# Designing an antibody Fv against a putative pre-16S rRNA nuclease

The target is a putative pre-16S rRNA nuclease from a candidate division Zixibacteria bacterium.

Target sequence: MLTVLMLHMANGLRIYLRMRIMAIDFGTKKIGLAFTDPTLSFVSRTLTLRVKSEKEAAQKAVEFVSSEDVHKIILGYPLNDDGTKSEMTHRVEDFRKRLEQLVDIEIEYSDERYTSEEAEKYLHQMGKSIKGNKNRIDAISAALILNDYLGEQRR

Starting Fv, with residues marked HC (heavy) or LC (light) and numbered sequentially along each chain: VH: EVQLLESGGGLVQPGGSLRLSCAASGFTYIDFLDSWVRQAPGKGLEWVSAIIVLSGETYYADSVKGRFTISRDNSKNTLYLQMNSLRAEDTAVYYCVKYSSGDDPGLGDGIVSWGRGTTVTVSS VL: QSVLTQPPSVSEAPGQRVTIACSGSSSNIEIGTVSWYQQLPGKAPTLLIYYDNKRASGVSDRFSGSKSGTSASLAISGLQSEDEADYYCAAQVFGTPYEVFGGGTKVTVL

Predicted complex (target, then binder):
Amino acid sequence: MLTVLMLHMANGLRIYLRMRIMAIDFGTKKIGLAFTDPTLSFVSRTLTLRVKSEKEAAQKAVEFVSSEDVHKIILGYPLNDDGTKSEMTHRVEDFRKRLEQLVDIEIEYSDERYTSEEAEKYLHQMGKSIKGNKNRIDAISAALILNDYLGEQRR
Amino acid sequence: EVQLLESGGGLVQPGGSLRLSCAASGFTYIDFLDSWVRQAPGKGLEWVSAIIVLSGETYYADSVKGRFTISRDNSKNTLYLQMNSLRAEDTAVYYCVKYSSGDDPGLGDGIVSWGRGTTVTVSS
Amino acid sequence: QSVLTQPPSVSEAPGQRVTIACSGSSSNIEIGTVSWYQQLPGKAPTLLIYYDNKRASGVSDRFSGSKSGTSASLAISGLQSEDEADYYCAAQVFGTPYEVFGGGTKVTVL
């Protein structure tokens, strides 16, 4: 709503944007993806991709930008508990640079310091075994990243 | 495959209360959006309420705001609709609905699961 | 009154094509997504079309959806007796998790 309203007001024209926002929980072996619905109101889909490299991760993620009408990426930013950068933070920064070489859309960081723990907590609350759903953790983490972003936009 | 079963409907006087329940079986690993949709006798479909599972945010049709409350019990995978101050115009079949989601990016953009419905009759 | 406008009924002979119009507004059909639901007599609705023109799993390619501006259309080709049902258009209101519905169209196979 705000993004569409802002564009409409700024241009003095009616702009019809149907676009998804994609969140990425980056990892070196697997990445979690989550997508909004086409009207930017809630998280509506997730998936996990296995990848062999950061290059492959970026290439696969970018394929969804075109096929799912993605116009913005929310990239998880895994700081240490004290807010300092970790080794994974540096890898995410390198991954962002690869994405920027492949697509010309907005990329924004989102704090993901506890998203894996929250994903496990989500499975537990739903009465599901973490062991039997290990493949889902990255996808759930991406969904939580995206849900937090959407919540911030409503403030 | 997700299956939804509503319960809690019945005959109630105006001003009364009912609590609808919807049990889900075949749950996937993550839920995103649950809703209630109603259909008055001989009439069309009307959206009533929704809850975004991840955020807990709730939404209500103007006709029911302040009278109805949607909620979930995640451990039981059960959706509820508490209906207070019931009126004759609330008479309808109430459907529990879900948007399906999963690992397939080509699905989940509409209501893919509907319950059988539970009937609420508000009459003197 | 329904938020979206549909004709109350349409009729055609078996094998023919029928179209169902759905009129809305800029805040729903035009900028949101359109879905179509089939409700067989005495049954709960089922999803036919989502994201304006995509068929739900298991839905015959005889069903097609389209959208232009503030209007959407459902077409049923090769009409069969089992297609007799009420059909509802719905549109997601942009920025919300809910859909508004049309009043429904009864399809009769002559």

All structures and binding effects here come from computation, not measurement.

## 1. HC CDR3

Is HC Asp103→Leu with HC Ile111→Phe predicted to strengthen the hold on the target?

Result: Yes, predicted binding strengthens, and this variant becomes the incumbent. HC Leu103 trades a salt bridge to target Arg136 for packing against Arg136 and Thr46, while HC Ser101 gains a hydrogen bond to the target backbone. HC Phe111 makes no steady contact but might help shape the loop, so either substitution could be responsible.

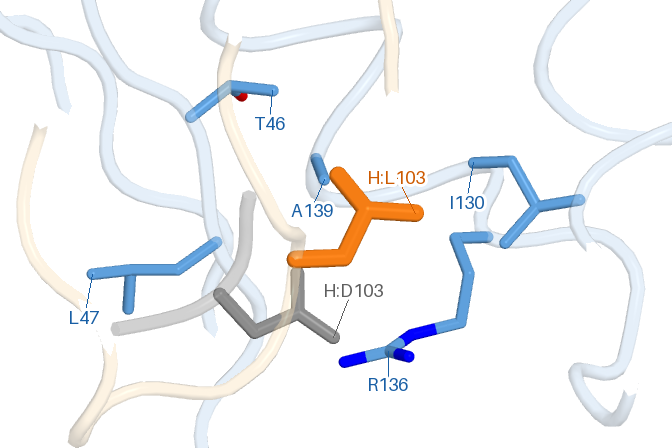
HC Asp103→Leu, with the old side chain gray and the new orange, near target Thr46 and Arg136 in blue. These views use one predicted model apiece and draw its polar contacts as dashes; only those that persist from model to model count as bonds in the text.

## 2. HC CDR1–3 and LC CDR3

Might HC Leu33→Met, Ile52→Trp and Leu107→Glu with LC Pro97→Thr be expected to bind more poorly?

Result: Yes, much poorer binding is expected. HC Trp52 reaches target Ser41, Phe42 and Arg154, but HC positions 32 and 33 both lose Phe42. The bulky indole may disrupt the hydrophobic cluster around that ring.

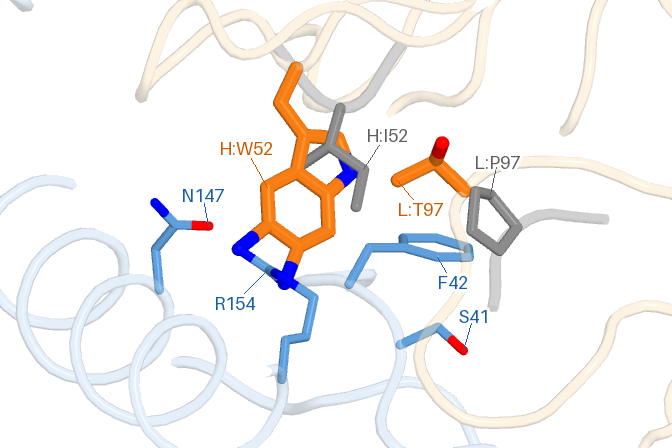
HC Ile52→Trp and LC Pro97→Thr near target Ser41, Phe42 and Arg154.

## 3. HC CDR3 and LC CDR2–3

Is HC Gly110→Tyr with LC Asp52→Asn, Phe94→Leu and Gly95→Leu predicted to be the better binder?

Result: No, it is predicted to be far worse. Uncharged LC Asn52 loses the salt bridge to target Arg18. Both new leucines only graze target Thr39, giving up packing and backbone hydrogen bonds, and the Fv shifts.

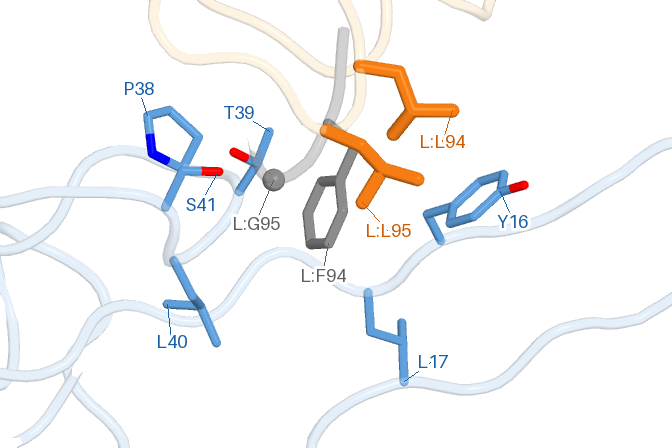
LC Phe94→Leu and Gly95→Leu beside target Thr39, Leu40 and Ser41.

## 4. HC CDR2–3

Which prediction fits HC Leu54→Ser with HC Leu103→Gln: beneficial, detrimental or neutral?

Result: Strongly detrimental. HC Ser54 hydrogen-bonds to target Asn147 but surrenders leucine's packing against target Val43, Tyr122 and Asn147. HC Gln103 finds no steady partner, and the pose moves. One polar contact probably cannot repay the lost nonpolar burial.

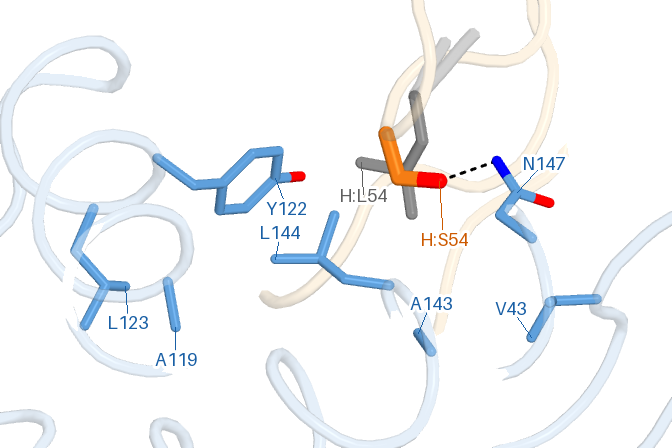
HC Leu54→Ser among target Val43, Tyr122 and Asn147.

## 5. Both CDR3 loops

Does HC Leu103→Asp with LC Gln92→Arg strengthen modelled binding?

Result: No, predicted binding stays roughly where it was, and the incumbent remains. HC Asp103 only brushes target Arg136, without recovering its original salt bridge. LC Arg92 exchanges hydrogen bonds to target Asp37, Thr39 and Ser41 for packing against Ser41 and Phe42. Gains elsewhere, including a hydrogen bond from HC Tyr59 to target Arg154, may offset the losses.

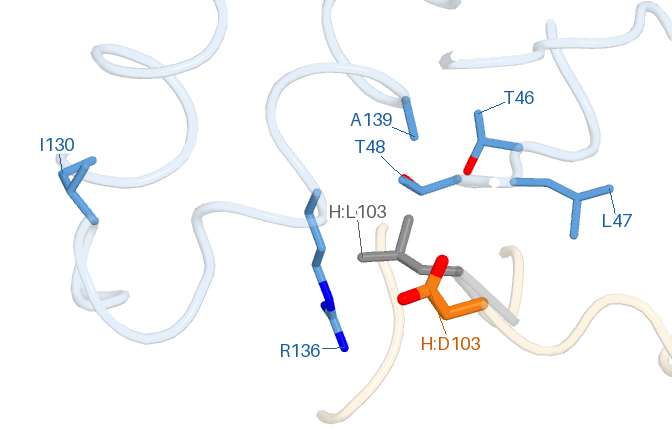
HC Leu103→Asp near target Thr46, Leu47 and Arg136.

## 6. HC CDR1 and LC CDR3

Might HC Leu33→Trp with LC Pro97→Asn be expected to weaken binding?

Result: Yes, far weaker binding is expected. In the incumbent, HC Leu33 rests against target Phe42 and LC Pro97 skims target Ser41. The variant has no reliable modelled placement, so new contacts cannot explain the result.

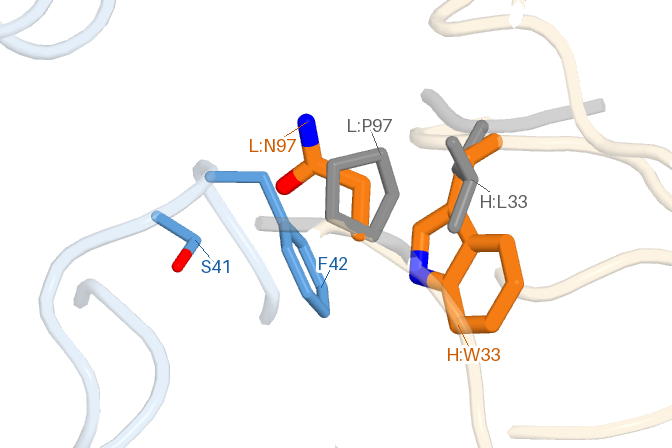
HC Leu33→Trp and LC Pro97→Asn with target Ser41 and Phe42.

## 7. HC CDR2–3

Is HC Leu54→Asn with HC Pro105→Tyr predicted to improve on the incumbent?

Result: No, it is predicted to be much worse. The substitutions remove a leucine lying against target Val43 and Tyr122 and a rigid proline contacting target Arg45 and Leu49. Lost packing or altered loop shape could matter, but the pose is too uncertain to tell.

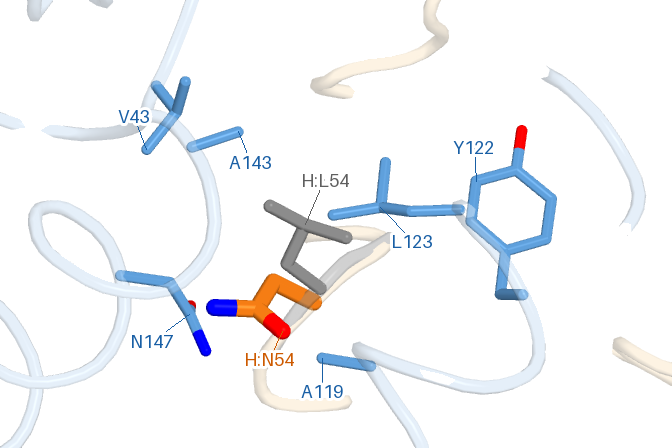
HC Leu54→Asn, laid onto the incumbent's pose, near target Val43, Tyr122 and Asn147.

## 8. HC CDR2 and LC CDR1

Is HC Glu57→Gln with LC Thr33→Ser computed to be beneficial, detrimental or neutral?

Result: Very detrimental. LC Ser33 still touches target Pro38, but neutral HC Gln57 cannot keep the salt bridge to target Arg154. HC Asp109 also loses its bridge to target Arg20. Preserving shape may not suffice where charges pair.

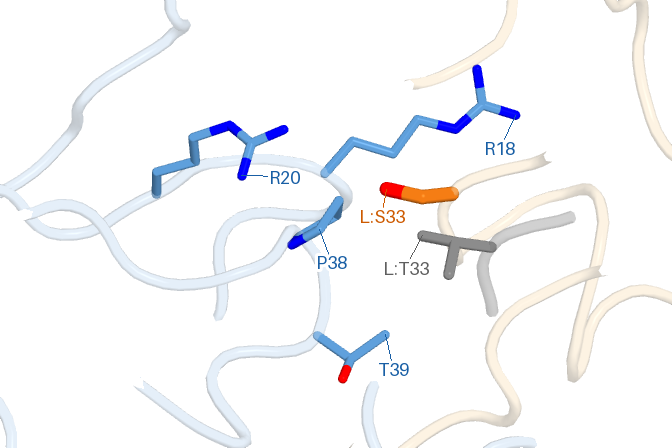
LC Thr33→Ser near target Arg18, Pro38 and Thr39.

## 9. HC CDR3

Does HC Leu103→Glu with HC Leu107→Ser tighten the predicted grip?

Result: Yes, predicted binding strengthens, and both substitutions carry forward. HC Glu103 replaces leucine's packing with a salt bridge to target Arg136, perhaps reaching it more comfortably than the shorter aspartate. HC Ser107, like its predecessor, hardly meets target Arg45, though a polar residue may suit that spot. Their contributions cannot be separated.

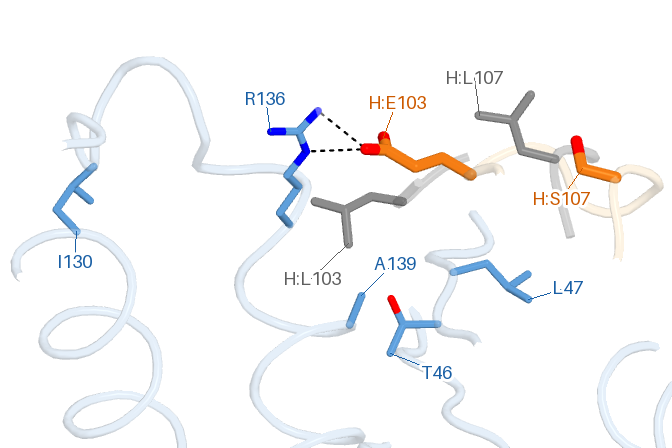
HC Leu103→Glu and Leu107→Ser with target Thr46 and Arg136.

## 10. Both CDR3 loops and LC CDR1

Should we expect poorer binding from HC Ser101→Gly with LC Thr33→Phe, Gln92→Arg and Phe94→Ser?

Result: Yes, the predicted loss is large. LC Phe33 keeps the same partners, HC Gly101 bonds through its backbone to target Arg45, and LC Arg92 pairs with target Asp37. However, small LC Ser94 gives up packing against target Thr39 and Leu40, and HC Glu103 loses its salt bridge, apparently outweighing the gains.

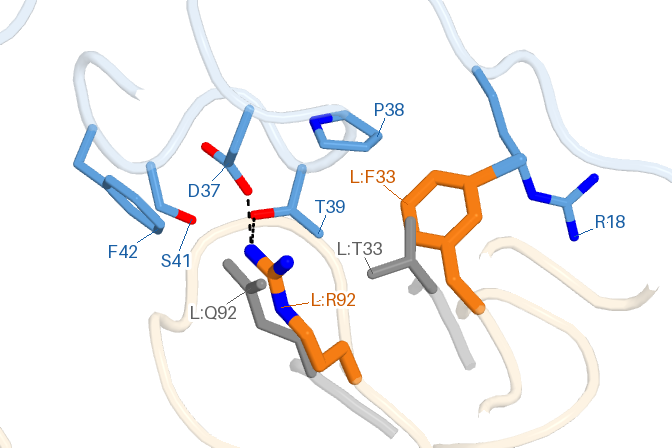
LC Gln92→Arg and Thr33→Phe near target Arg18, Asp37 and Thr39.

## 11. HC CDR3 and LC CDR1

Is HC Gly110→Tyr with LC Ile31→Arg predicted to bind better?

Result: No, it is predicted to be far worse. HC Tyr110 finds no steady contact, and LC Arg31 swaps packing against target Leu17 for a backbone hydrogen bond to Arg18. The damage may lie elsewhere: HC Leu33 and Ile52 leave target Phe42, and HC Leu54 leaves target Val43.

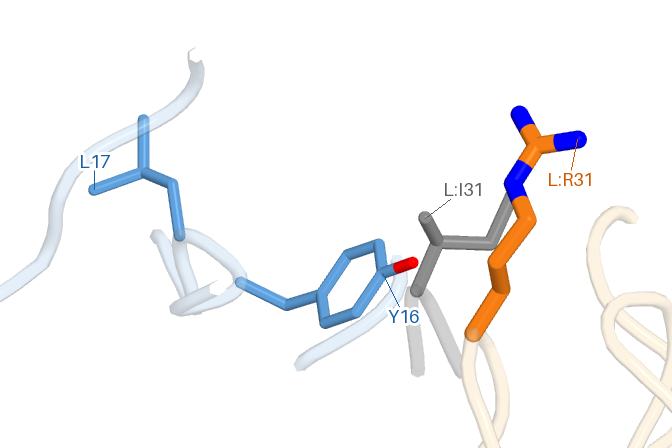
LC Ile31→Arg beside target Tyr16 and Leu17.

## 12. HC CDR1 and LC CDR2–3

Is the prediction for HC Phe32→Ser with LC Tyr51→Asp, Asp52→Glu and Phe94→Gln beneficial, detrimental or neutral?

Result: Severely detrimental. HC Phe32 spans target Phe42 through Thr46, whereas serine reaches only Phe42 and Ser44. LC Asp51 bridges to target Arg20 and Arg45 but approaches the like-charged Glu68. LC Glu52 retains target Arg18, and LC Gln94 merely grazes target Thr39. Added charge pairs seem a poor replacement for these aromatic rings.

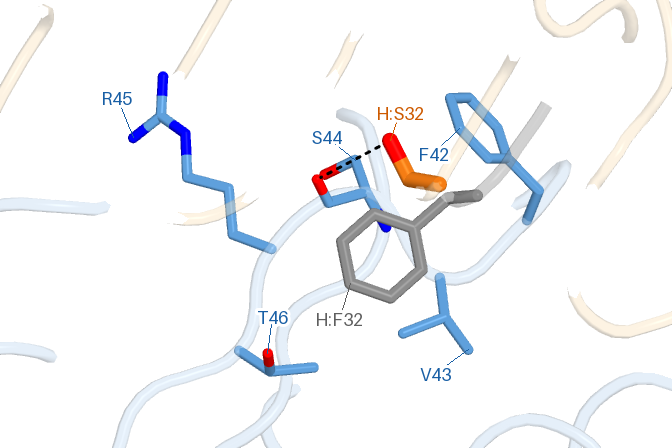
HC Phe32→Ser along target Phe42 through Thr46.

## 13. Both CDR3 loops

Do HC Ser101→Gly and Gly110→Tyr with LC Gly95→Lys and Glu99→Leu strengthen computed binding?

Result: Yes, predicted binding strengthens, making this the incumbent. HC Tyr110 now lies against target Phe42 and Ser44 and bonds backbone to backbone with Ser44. LC Lys95 keeps its backbone bond to target Thr39, adding contact with Leu40 and a backbone bond to Ser41.

Neither HC Gly101 nor LC Leu99 steadily touches the target. The same tyrosine made little or no contact in variants 3 and 11, so its fit probably depends on the accompanying substitutions.

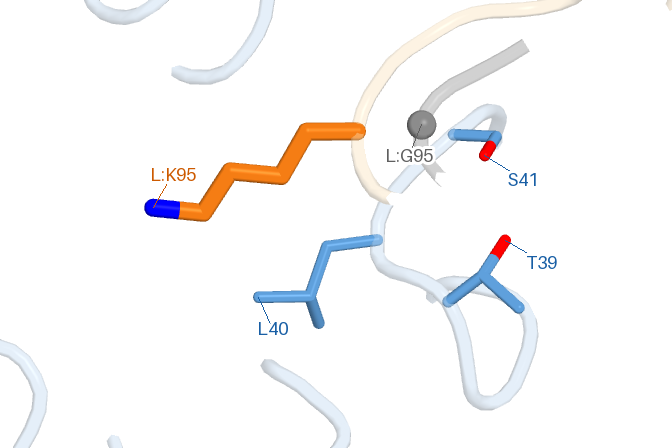
LC Gly95→Lys beside target Thr39, Leu40 and Ser41.

## 14. HC CDR1 and both CDR3 loops

Might HC Tyr29→Asp, Phe32→Tyr and Glu103→Leu with LC Lys95→Asp be expected to bind less well?

Result: Yes, much poorer binding is expected, although HC Tyr32 adds hydrogen bonds to target Thr46. HC Asp29 pairs with target Arg136 but abandons Thr46 and Ile140. HC Leu103, Asp104 and Pro105 all lose interactions with target Arg136, and LC Asp95 loses target Leu40 and Ser41.

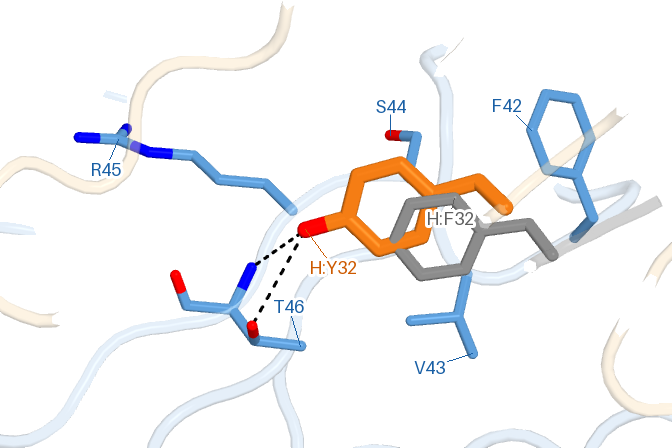
HC Phe32→Tyr along target Phe42 through Thr46.

## 15. HC CDR1 and LC CDR3

Is HC Phe27→Asp with LC Pro97→Glu predicted to be the better binder?

Result: No, it is predicted to be worse. HC Asp27 replaces packing against target Lys128 and Arg136 with a salt bridge to Arg136, while LC Glu97 has no steady partner. The Fv moves, and HC Ile30 and Leu54 lose target Ile140, which may cost more than the bridge provides.

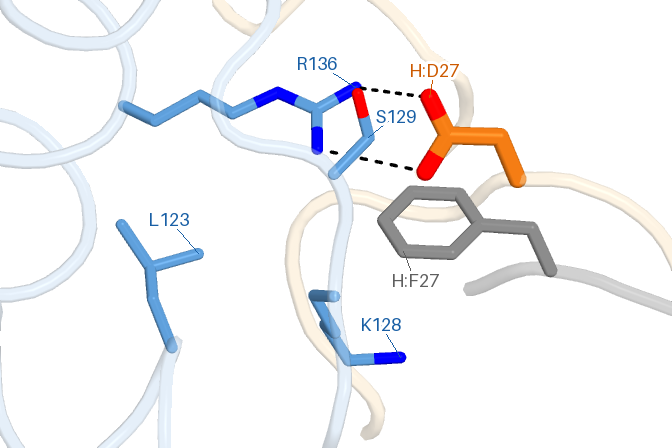
HC Phe27→Asp near target Lys128 and Arg136.

## 16. LC CDR3

Which predicted label suits LC Gln92→Arg with LC Phe94→Ser: beneficial, detrimental or neutral?

Result: Strongly detrimental. LC Arg92 gains a salt bridge to target Asp37 but drops the hydrogen bond to Ser41. LC Ser94 loses packing against target Thr39 and Leu40, and the pose changes. Because variant 5 tolerated this arginine, the missing ring is the likelier cause, though the backgrounds differ.

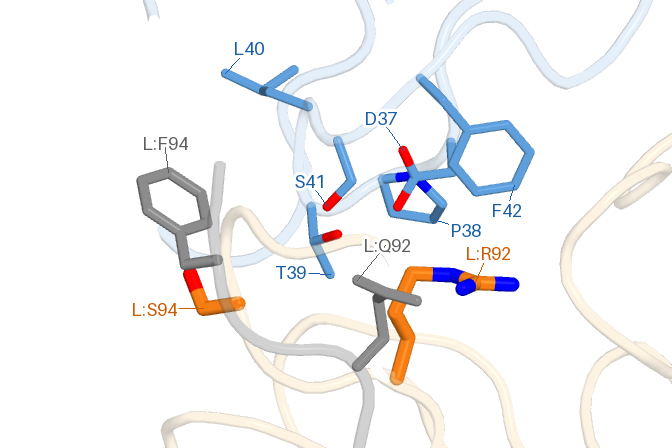
LC Gln92→Arg and Phe94→Ser along target Asp37 through Phe42.

## 17. HC CDR1–2 and LC CDR3

Do HC Tyr29→His and Ile52→Glu with LC Val93→His and Phe94→Leu strengthen the predicted hold?

Result: No, predicted binding is far weaker. In the incumbent, HC Tyr29 engages target Thr46, Arg136 and Ile140, while LC Val93 and Phe94 hold target Thr39 through Ser41. No trustworthy pose emerges, leaving the cause unresolved.

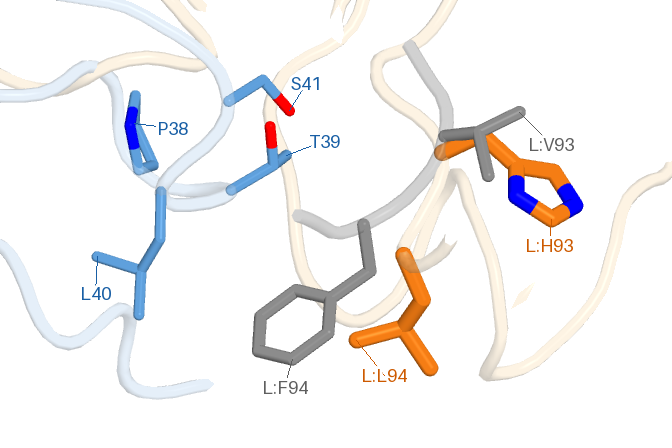
LC Phe94→Leu and Val93→His with target Thr39, Leu40 and Ser41.

## What the predictions favor

Variant 13 is the best overall, with a confidently modelled interface and far better predicted binding than the start. It carries HC Ser101→Gly, Asp103→Glu, Leu107→Ser, Gly110→Tyr and Ile111→Phe, plus LC Gly95→Lys and Glu99→Leu.

Final sequence: VH: EVQLLESGGGLVQPGGSLRLSCAASGFTYIDFLDSWVRQAPGKGLEWVSAIIVLSGETYYADSVKGRFTISRDNSKNTLYLQMNSLRAEDTAVYYCVKYSGGEDPGSGDYFVSWGRGTTVTVSS VL: QSVLTQPPSVSEAPGQRVTIACSGSSSNIEIGTVSWYQQLPGKAPTLLIYYDNKRASGVSDRFSGSKSGTSASLAISGLQSEDEADYYCAAQVFKTPYLVFGGGTKVTVL

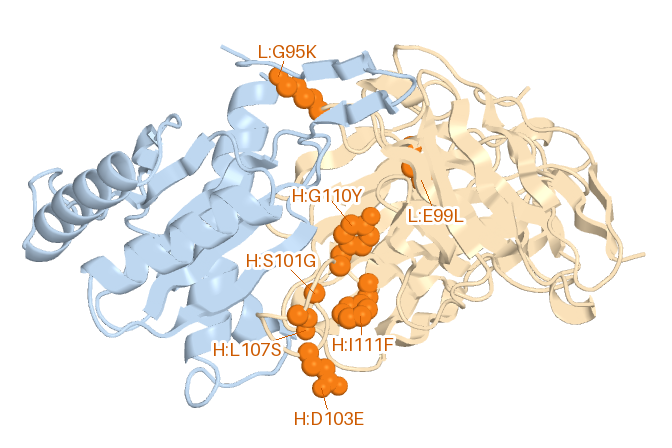
The final complex, target pale blue and binder pale orange, with side chains that differ from the start as orange spheres.

No substitution was tested alone, so each positional preference is an inference. The predictions favor broad nonpolar coverage: HC Phe32 along target Val43 through Thr46, HC Leu33 on target Phe42, HC Leu54 against target Tyr122 and Ile140, and LC Phe94 over target Thr39 and Leu40. Aromatic HC Phe27 and Tyr29 suit the surface around target Arg136. Where the loops allow, HC Tyr110 and LC Lys95 add packing and backbone hydrogen bonds.

They also favor acidic partners for the target's arginines: HC Glu57 for Arg154, LC Asp52 for Arg18, and HC Glu103 and Asp104 near Arg136, with HC Asp104 supplying the final salt bridge. They disfavor polar replacements for HC Leu54, tryptophans beside target Phe42, and giving up an interface ring, even when a new salt bridge appears.